Substitutions in a minibinder against a pyridoxamine 5'-phosphate oxidase family protein

The target is a bacterial protein of the pyridoxamine 5'-phosphate oxidase family, or possibly one domain of it. Its binding site combines a helical surface with neighboring loops and strands.

Target sequence: MQQKILSFLQSQHFMAIATVSPENKPQVATMLYVIDQDFNIYFATHSSARKATNIAQNNAVALVIWEHNNLSIQIEGVADAVTNPQELQTTLQKLADAASGVPNFYPPVLRMPGQDYALFKVATQTCRYIDLKDENMKGYSAVVNEIKF

Starting sequence of the 93-residue minibinder: MSAKEKLEKLYKEEVELFKKDLKENGFTVKEAKKIYKKYKKRGKKALQKISEKSDNPIKGAKLFFHIAVKLFAKFRLIVDSKMTEEERKEFDQ

Structure prediction before any mutation:
């Protein structure tokens, strides 16, 4: 099951990610992401974006990745800025690859002036999922399953 | 010429080459899709080579990402402008 979840997450391109404002209010945005073998999720945003400000003061994040009538994956974790130059270079190349595979992709970051990106790594703490295609699940296994990291 | 100026120049050159190849050889959706994939791959590789020569590896990586995604979006706009809605659905398969 964990490998099935990882394969699904690698096949998707977008997440809805929630961050917490300085006023303790939730804020959500759609983000292009990539994921590694250890369930670390990476995304890039402009350094002046609300997400970047929110993470700097409260790094707790939640996100969902889903496909209608297939899987719904809910992840909770902590986000930290990537500062290692090699990790940043490698990951931005992977994000460019992911962007190249998405039809009609116009990320909001391209509409902002400048190129001052912050790259974030989300270390997954919990992964909850609902497998909507399992026709042998009599309802109880399709409710919620949880993996802790 | 700075790495940023080289990347911006390459962006403009690749856009014009893509337009020309698409006009001359992209008559079917299948042909246009092949050209689109070809130019994304070559453009990414060329931008990566220039960005790796940057004096600042972090700045270089960010410049690469910005220009690469901008280039991919521009290629898609160009292809979309030549297709009907039905053709776009076929293109996305």
């Amino acid at each position: 099951m964990q490998q099935k979840i990882l394969s699904f997450l690698q096949s998707q391109h977008f997440m809805a990610i929630a961050t917490v404002s300085p006023e303790n209010k939730p804020q959500v945005a759609t983000m292009l992401y990539v994921i590694d073998q250890d369930f670390n999720i990476y995304f890039a945003t402009h350094s002046s974006a609300r997400k970047a400000t929110n993470i700097a003061q409260n790094n707790a994040v939640a996100l969902v990745i889903w496909e209608h009538n297939n899987l719904s994956i809910q992840i909770e974790g902590v986000a930290d800025a990537v500062t290692n130059p090699q990790e940043l270079q490698t990951t931005l190349q992977k994000l460019a690859d992911a962007a190249s595979g998405v039809p009609n992709f116009y990320p909001p970051v391209l509409r902002m002036p400048g190129q001052d990106y912050a790259l974030f790594k989300v270390a997954t703490q919990t992964c909850r999922y609902i497998d909507l295609k399992d026709e042998n699940m009599k309802g109880y296994s399709a409710v919620v399953n949880e993996i802790k990291f | 010429m700075s790495a940023k100026e080289k990347l911006e120049k390459l962006y403009k050159e690749e856009v014009e080459l893509f337009k020309k190849d698409l006009k001359e050889n992209g008559f079917t959706v299948k042909e246009a899709k092949k050209i689109y994939k070809k130019y994304k791959k070559r453009g990414k590789k060329a931008l990566q080579k220039i960005s790796e020569k940057s004096d600042n590896p972090i700045k270089g990586a960010k410049l690469f990402f910005h220009i690469a995604v901008k280039l991919f979006a521009k290629f898609r706009l160009i292809v979309d402008s030549k297709m009907t809605e039905e053709e776009r659905k076929e293109f996305d398969q």

All structures and binding effects described here are computed rather than measured.

At the start, the binder's third helix lies along the target surface from Pro85 to Ser100 and also reaches target Tyr106 and Tyr117. Its second helix meets target Asp97 and Ser100, and its fourth touches target Pro103. Each design is made from and compared with the baseline, the best design so far, which is initially the starting sequence.

1. What is your verdict on K40A+A61K: a help, a hindrance, or neither for binding the target? Result: A large predicted hindrance, so the baseline stays. In the baseline, binder Lys40 rests against target Ser100 and hydrogen-bonds to its backbone, while binder Ala61 sits against target Gln89. The variant cannot be placed reliably on the target. A long, charged lysine may fit poorly where alanine sat, but the effects of the two substitutions cannot be separated.

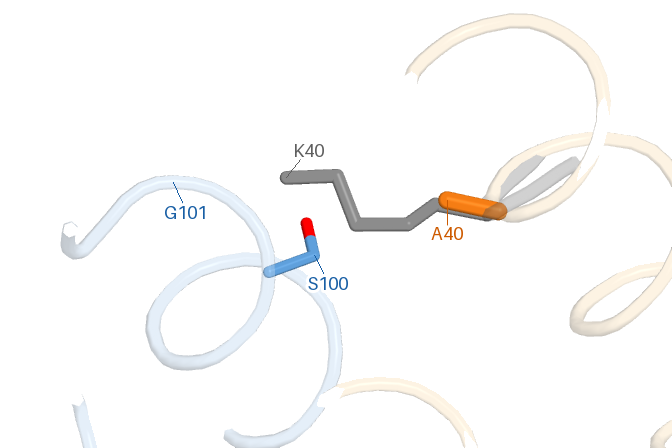
K40A is laid onto the baseline's pose, with the old side chain gray, the new one orange, and target Ser100 and Gly101 blue. Throughout, dashed lines are the polar contacts of just the one model drawn; only those that persist from model to model count as bonds in the text.

2. Following H66I+F72H, how does the binder compare with the baseline? Result: It is predicted to bind worse, and neither substitution is kept. On the third helix, binder His66 touches target Gln115 and hydrogen-bonds to Tyr117. Isoleucine meets target Val109, Leu110 and Tyr117, but its side chain cannot form that bond. Binder His72 keeps phenylalanine's contact with target Ser100 but loses Ala96. The salt bridge from binder Lys62 to target Asp116 also disappears, so several losses could contribute.

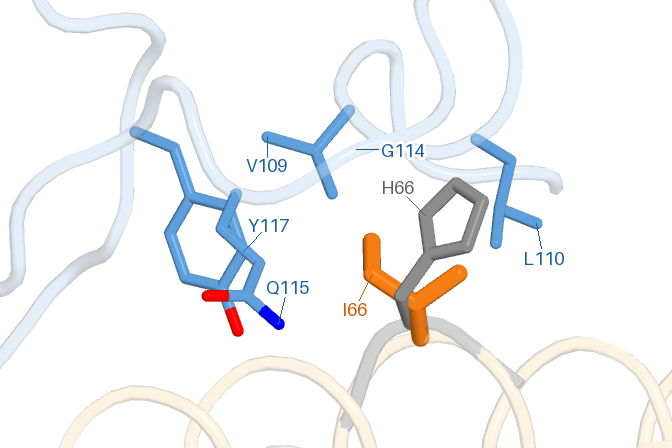
H66I is shown with target Val109, Leu110, Gln115 and Tyr117.

3. Would the K4E+K40L variant bind the target better or worse than the baseline? Result: Better, by prediction, and it becomes the baseline. Binder position 4, on the first helix, only grazes target Gln115 with either side chain. Binder Leu40 gives up lysine's hydrogen bond but still lies against target Ser100, and binder Gln48 gains a hydrogen bond to target Gln93. Closer contact makes position 40 the likelier contributor, although this design does not isolate it.

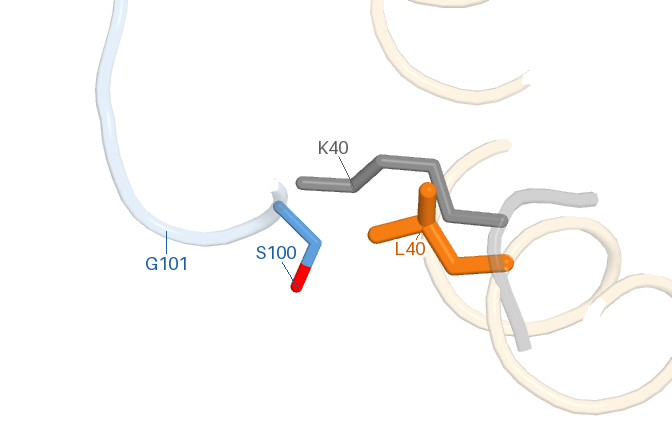
K40L is shown beside target Ser100 and Gly101.

4. Answer with up, down, or flat: how does A61E+F65L affect binding? Result: Sharply down in the prediction, and the pair is dropped. In the baseline, binder Ala61 touches target Gln89, and binder Phe65 occupies a hydrophobic pocket formed by target Ala44, Leu92, Leu95, Ala96 and Tyr117. No dependable bound arrangement emerges for the variant. Leucine may underfill the pocket, glutamate may crowd its surroundings, or both.

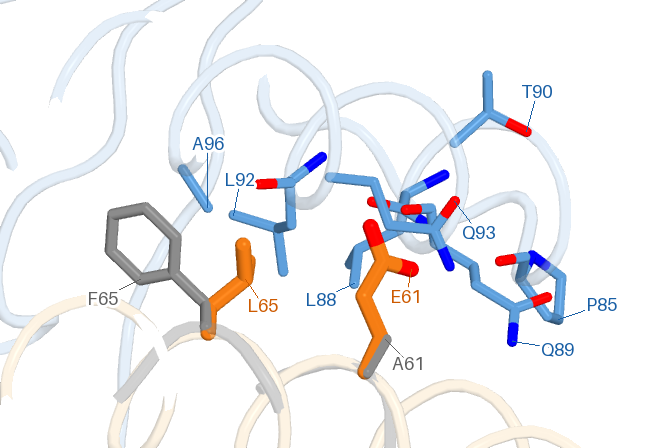
A61E+F65L is laid onto the baseline's pose near target Gln89, Leu92 and Ala96.

5. Is E4R+K70E a help, a hindrance, or neither for binding the target? Result: A predicted hindrance, leaving the baseline unchanged. Binder Arg4 loses glutamate's faint contact with target Gln115. On the third helix, binder Lys70 lies against target Leu110, which glutamate hardly reaches, and binder Leu63 also loses its contact with target Gln115. Lysine's longer hydrocarbon stem may suit a leucine neighbor better, though either substitution could be responsible.

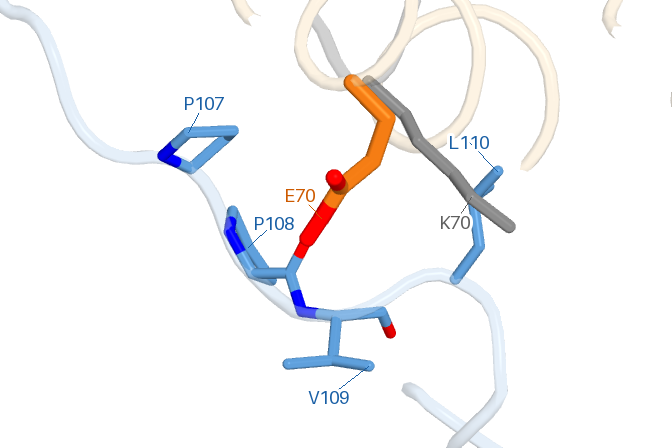
K70E is shown with target Pro107, Pro108, Val109 and Leu110.

6. Following F72M, how does binding compare with the baseline? Result: It is predicted to be far worse, so Phe72 stays. Methionine at this third-helix position touches target Ala96 and Ser100, just as phenylalanine does. The losses appear elsewhere: binder Leu40 leaves target Ser100, binder Gln48 loses its hydrogen bond to target Gln93, and binder Leu63 leaves target Gln115. The rigid ring may seat the binder in a way that a flexible chain cannot.

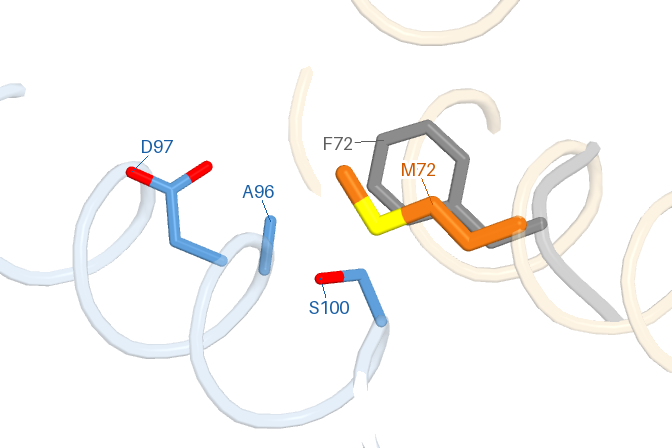
F72M is shown with target Ala96, Asp97 and Ser100.

7. Would the L40V variant bind better or worse than the baseline? Result: Better in the model, and Val40 is carried forward. Both side chains reach from the binder's second helix to target Ser100. A compact, branched residue may fit this spot more comfortably. The contacts alone do not explain the gain, since binder Val69 also loses target Pro107 and binder Lys70 loses target Leu110.

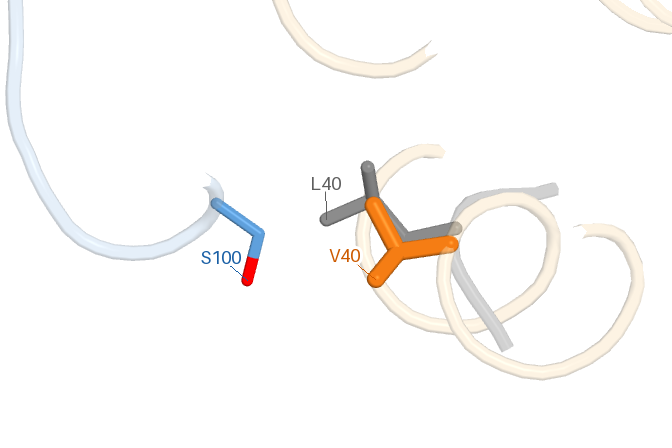
L40V is shown next to target Ser100.

8. Up, down, or flat: how does E52G+D80N affect binding? Result: Flat, as computed, and the baseline stands. Binder Glu52, on the second helix, only brushes target Gln89, and glycine makes no lasting contact. On the third helix, binder Asn80 turns aspartate's marginal contacts with target Asn104 and Tyr106 into hydrogen bonds, while binder Ala73 loses target Tyr106. Gains and losses may cancel, or the new bonds may merely replace bonds to water.

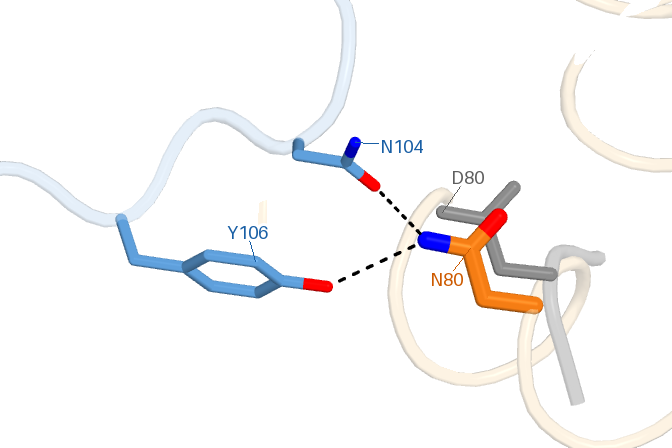
D80N is shown with target Asn104 and Tyr106.

9. What is your verdict on I58V: a help, a hindrance, or neither? Result: Neither, really, for predicted binding, so Ile58 remains. This binder residue sits early in the third helix against target Pro85. Valine is one carbon smaller but keeps that contact, suggesting that either branched hydrocarbon covers the proline ring adequately.

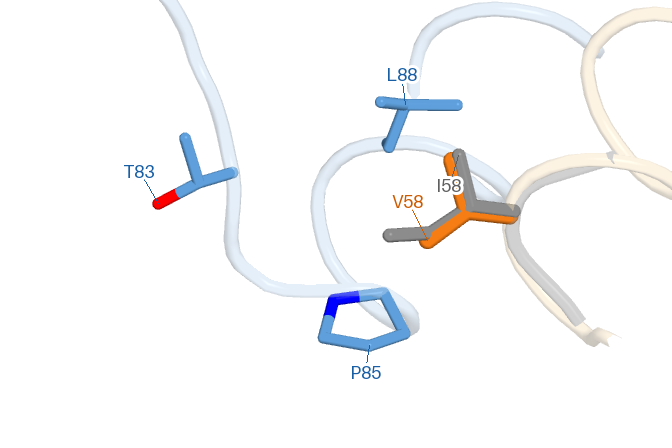
I58V is shown with target Thr83, Pro85 and Leu88.

10. Following L63S+A68V, how does the binder compare with the baseline? Result: It is expected to bind worse, and both third-helix substitutions are set aside. Binder Ser63 replaces leucine's packing against target Gln115 with a hydrogen bond. Binder position 68 only skims target Ala96 as either alanine or valine. Elsewhere, binder Val69 gains target Pro107, while binder Val40 loses target Ser100. The new bond may not repay the lost packing, or added bulk at position 68 may shift the binder's helices.

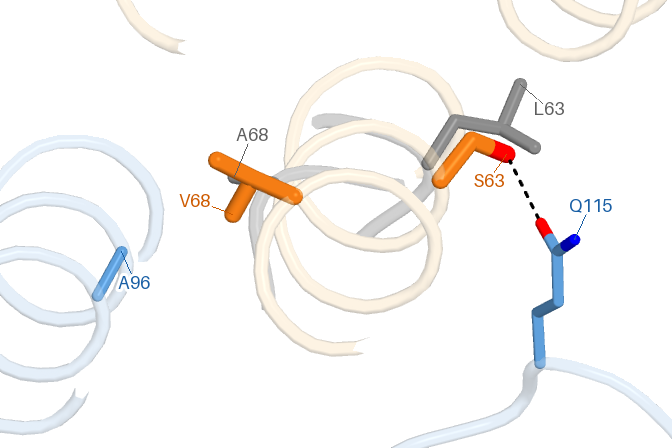
L63S+A68V is shown with target Ala96 and Gln115.

11. Would the F65V variant bind better or worse than the baseline? Result: Far worse, by prediction, so Phe65 is retained. The binder's phenylalanine reaches among target Ala44, Leu92, Leu95, Ala96 and Tyr117, whereas the valine variant has no trustworthy placement on the target. This design isolates position 65. Hydrophobic character alone appears insufficient, probably because valine is too short to fill the pocket.

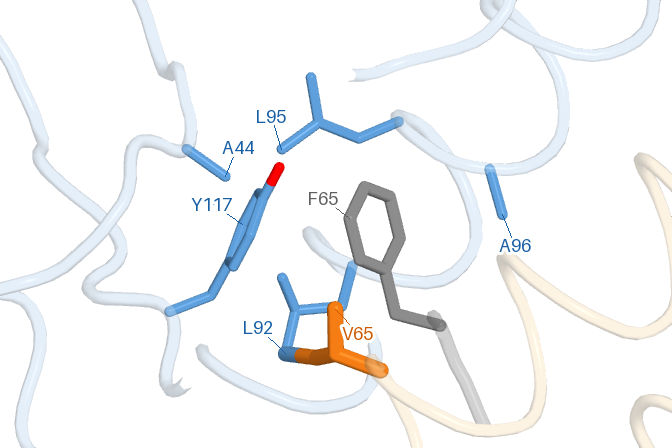
F65V is shown with target Ala44, Leu92, Leu95, Ala96 and Tyr117.

12. Answer with up, down, or flat: how does F64I affect binding? Result: Down in the model, and the baseline holds. Binder Phe64, on the third helix, lies against target Gln93, while isoleucine finds no stable partner on the target. Binder Ala73 also trades target Tyr106 for Leu110, which binder Val69 loses. The broad ring probably offers the glutamine a surface that the shorter side chain cannot.

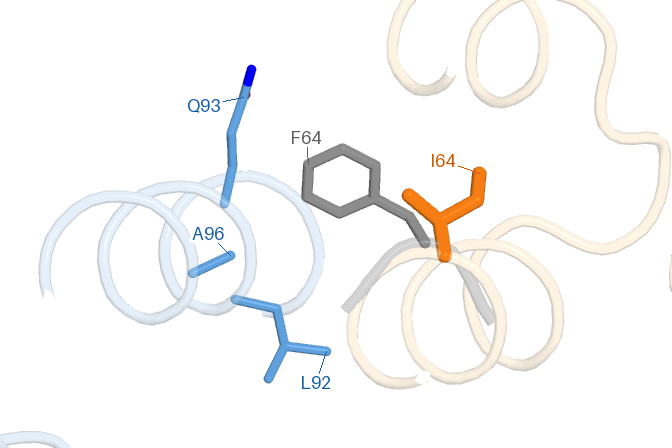
F64I is shown with target Leu92, Gln93 and Ala96.

13. Would you call F65Y a help, a hindrance, or neither? Result: Neither, with predicted binding about the same, so the baseline keeps Phe65. Binder Tyr65 meets the same target residues, Ala44, Leu92, Leu95, Ala96 and Tyr117, and binder Val69 picks up target Pro107. Set beside F65V, this suggests that the pocket favors a large aromatic ring and tolerates a hydroxyl without rewarding it.

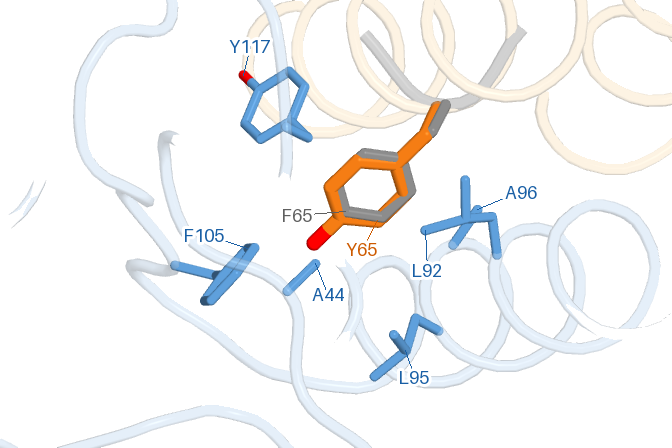
F65Y is shown with target Ala44, Leu92, Leu95, Phe105 and Tyr117.

14. Following F64A, how does binding compare with the baseline? Result: It is computed to be worse, and the substitution is dropped. Binder Ala64 loses the ring's contact with target Gln93 and makes no consistent replacement, although binder Lys70 regains target Leu110. Both alanine and isoleucine fall short here, supporting the inference that this position needs phenylalanine's reach.

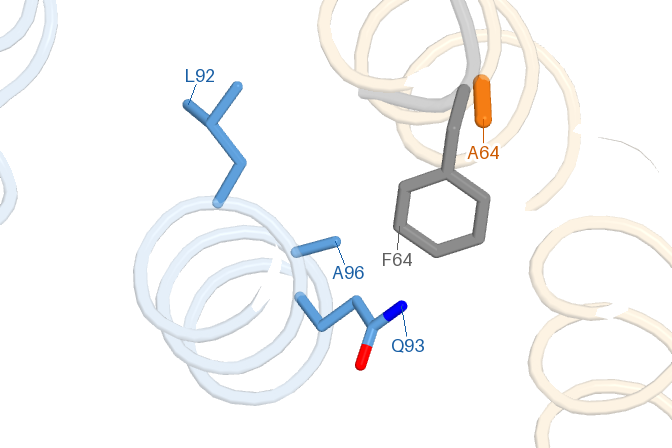
F64A is shown with target Leu92, Gln93 and Ala96.

15. Would the Q48I variant bind better or worse than the baseline? Result: Better, according to the prediction, and Ile48 joins the baseline. On the binder's second helix, both glutamine and isoleucine rest against target Gln93, while binder Val69 loses target Leu110 after the change. The contacts give no clear reason for the gain. A less flexible, nonpolar side chain may fit better against the hydrocarbon part of the target's glutamine.

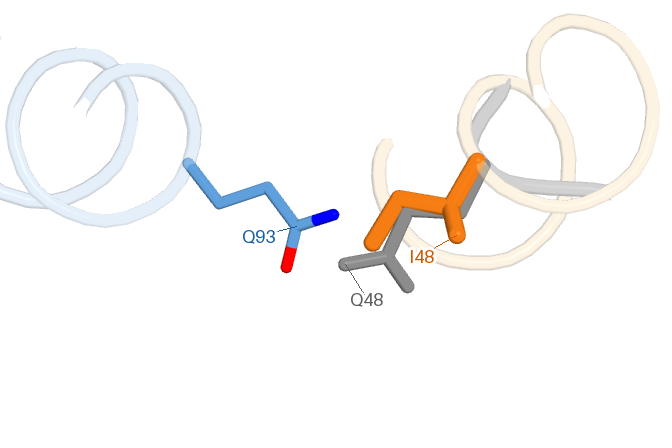
Q48I is shown beside target Gln93.

16. Up, down, or flat: how does D92N affect binding? Result: Flat in the prediction, so Asp92 stays. On the binder's fourth helix, aspartate and the similarly shaped asparagine both touch target Pro103, suggesting that the charge matters little here. Binder Arg76 gains a hydrogen bond to the backbone of target Val102 without an evident benefit.

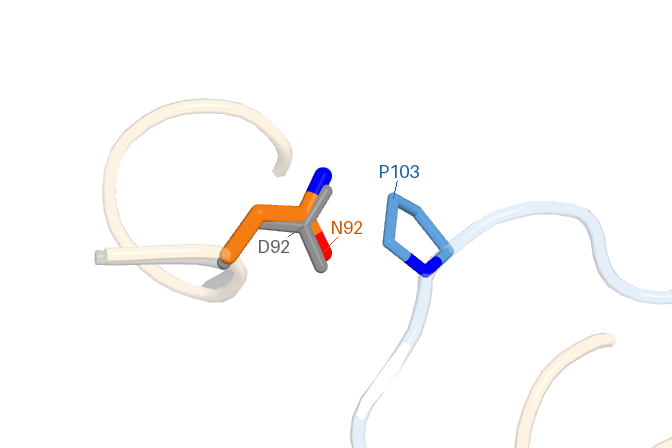
D92N is shown next to target Pro103.

17. What is your verdict on F65L+H66Y: a help, a hindrance, or neither? Result: A large predicted hindrance, and the baseline is kept. Before the change, binder Phe65 fills the hydrophobic pocket, and binder His66 touches target Gln115 and hydrogen-bonds to Tyr117. Afterward, the binder's position on the target is uncertain. Losing the ring at position 65 is a plausible cause given F65V, but leucine is never tested alone, and the bulkier Tyr66 may also interfere.

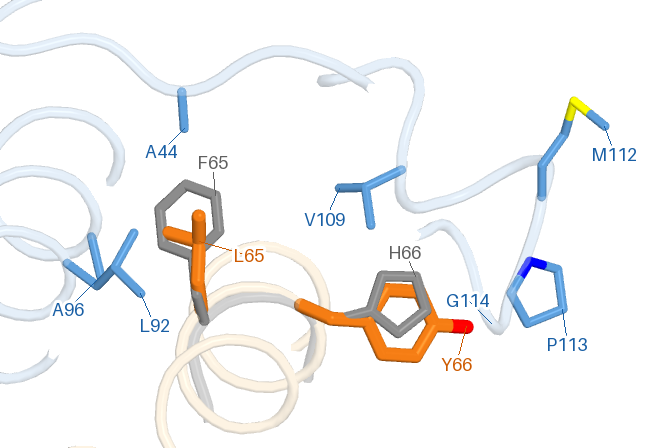
F65L+H66Y is shown with target Ala44, Leu92, Ala96, Val109 and Met112.

The best design overall is design 15, which carries K4E+K40V+Q48I relative to the start. It is predicted to bind far better than the starting binder, and its interface is modelled with confidence.

Final sequence: MSAEEKLEKLYKEEVELFKKDLKENGFTVKEAKKIYKKYVKRGKKALIKISEKSDNPIKGAKLFFHIAVKLFAKFRLIVDSKMTEEERKEFDQ

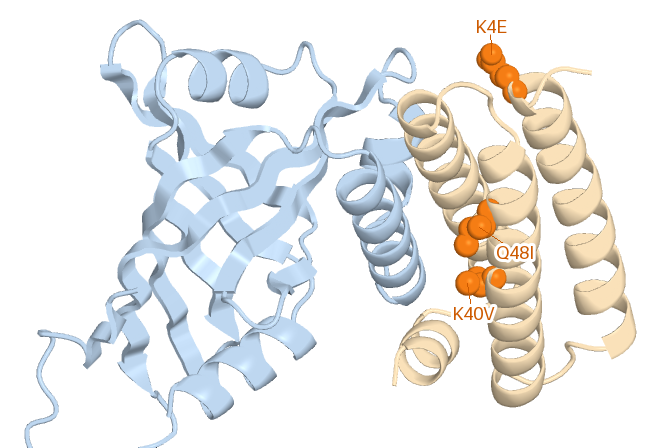
The final complex shows the target in pale blue and the binder in pale orange, with side chains that differ from the start as orange spheres.

For this target, the predictions favor an aromatic core on the binder's third helix. Position 65 takes phenylalanine or tyrosine to fill the pocket around target Leu92 and Tyr117. Binder Phe64 covers target Gln93 and Ala96, and binder Phe72 covers target Ala96 and Ser100. On the second helix, they favor branched, nonpolar side chains even against polar partners: valine at position 40 beside target Ser100, and isoleucine at position 48 beside target Gln93.

The best model also retains salt bridges from binder Lys44 to target Asp97 and from binder Lys62 to target Asp116, plus the hydrogen bond from binder His66 to target Tyr117, though none is tested alone. Conservative changes at binder positions 58 and 92 make little predicted difference.

Above all, the predictions argue against replacing the rings at binder positions 64, 65 and 72 with smaller or more flexible side chains. More tentatively, because the evidence comes from paired substitutions, they favor keeping binder Leu63 and His66 and avoiding long, charged residues at position 61.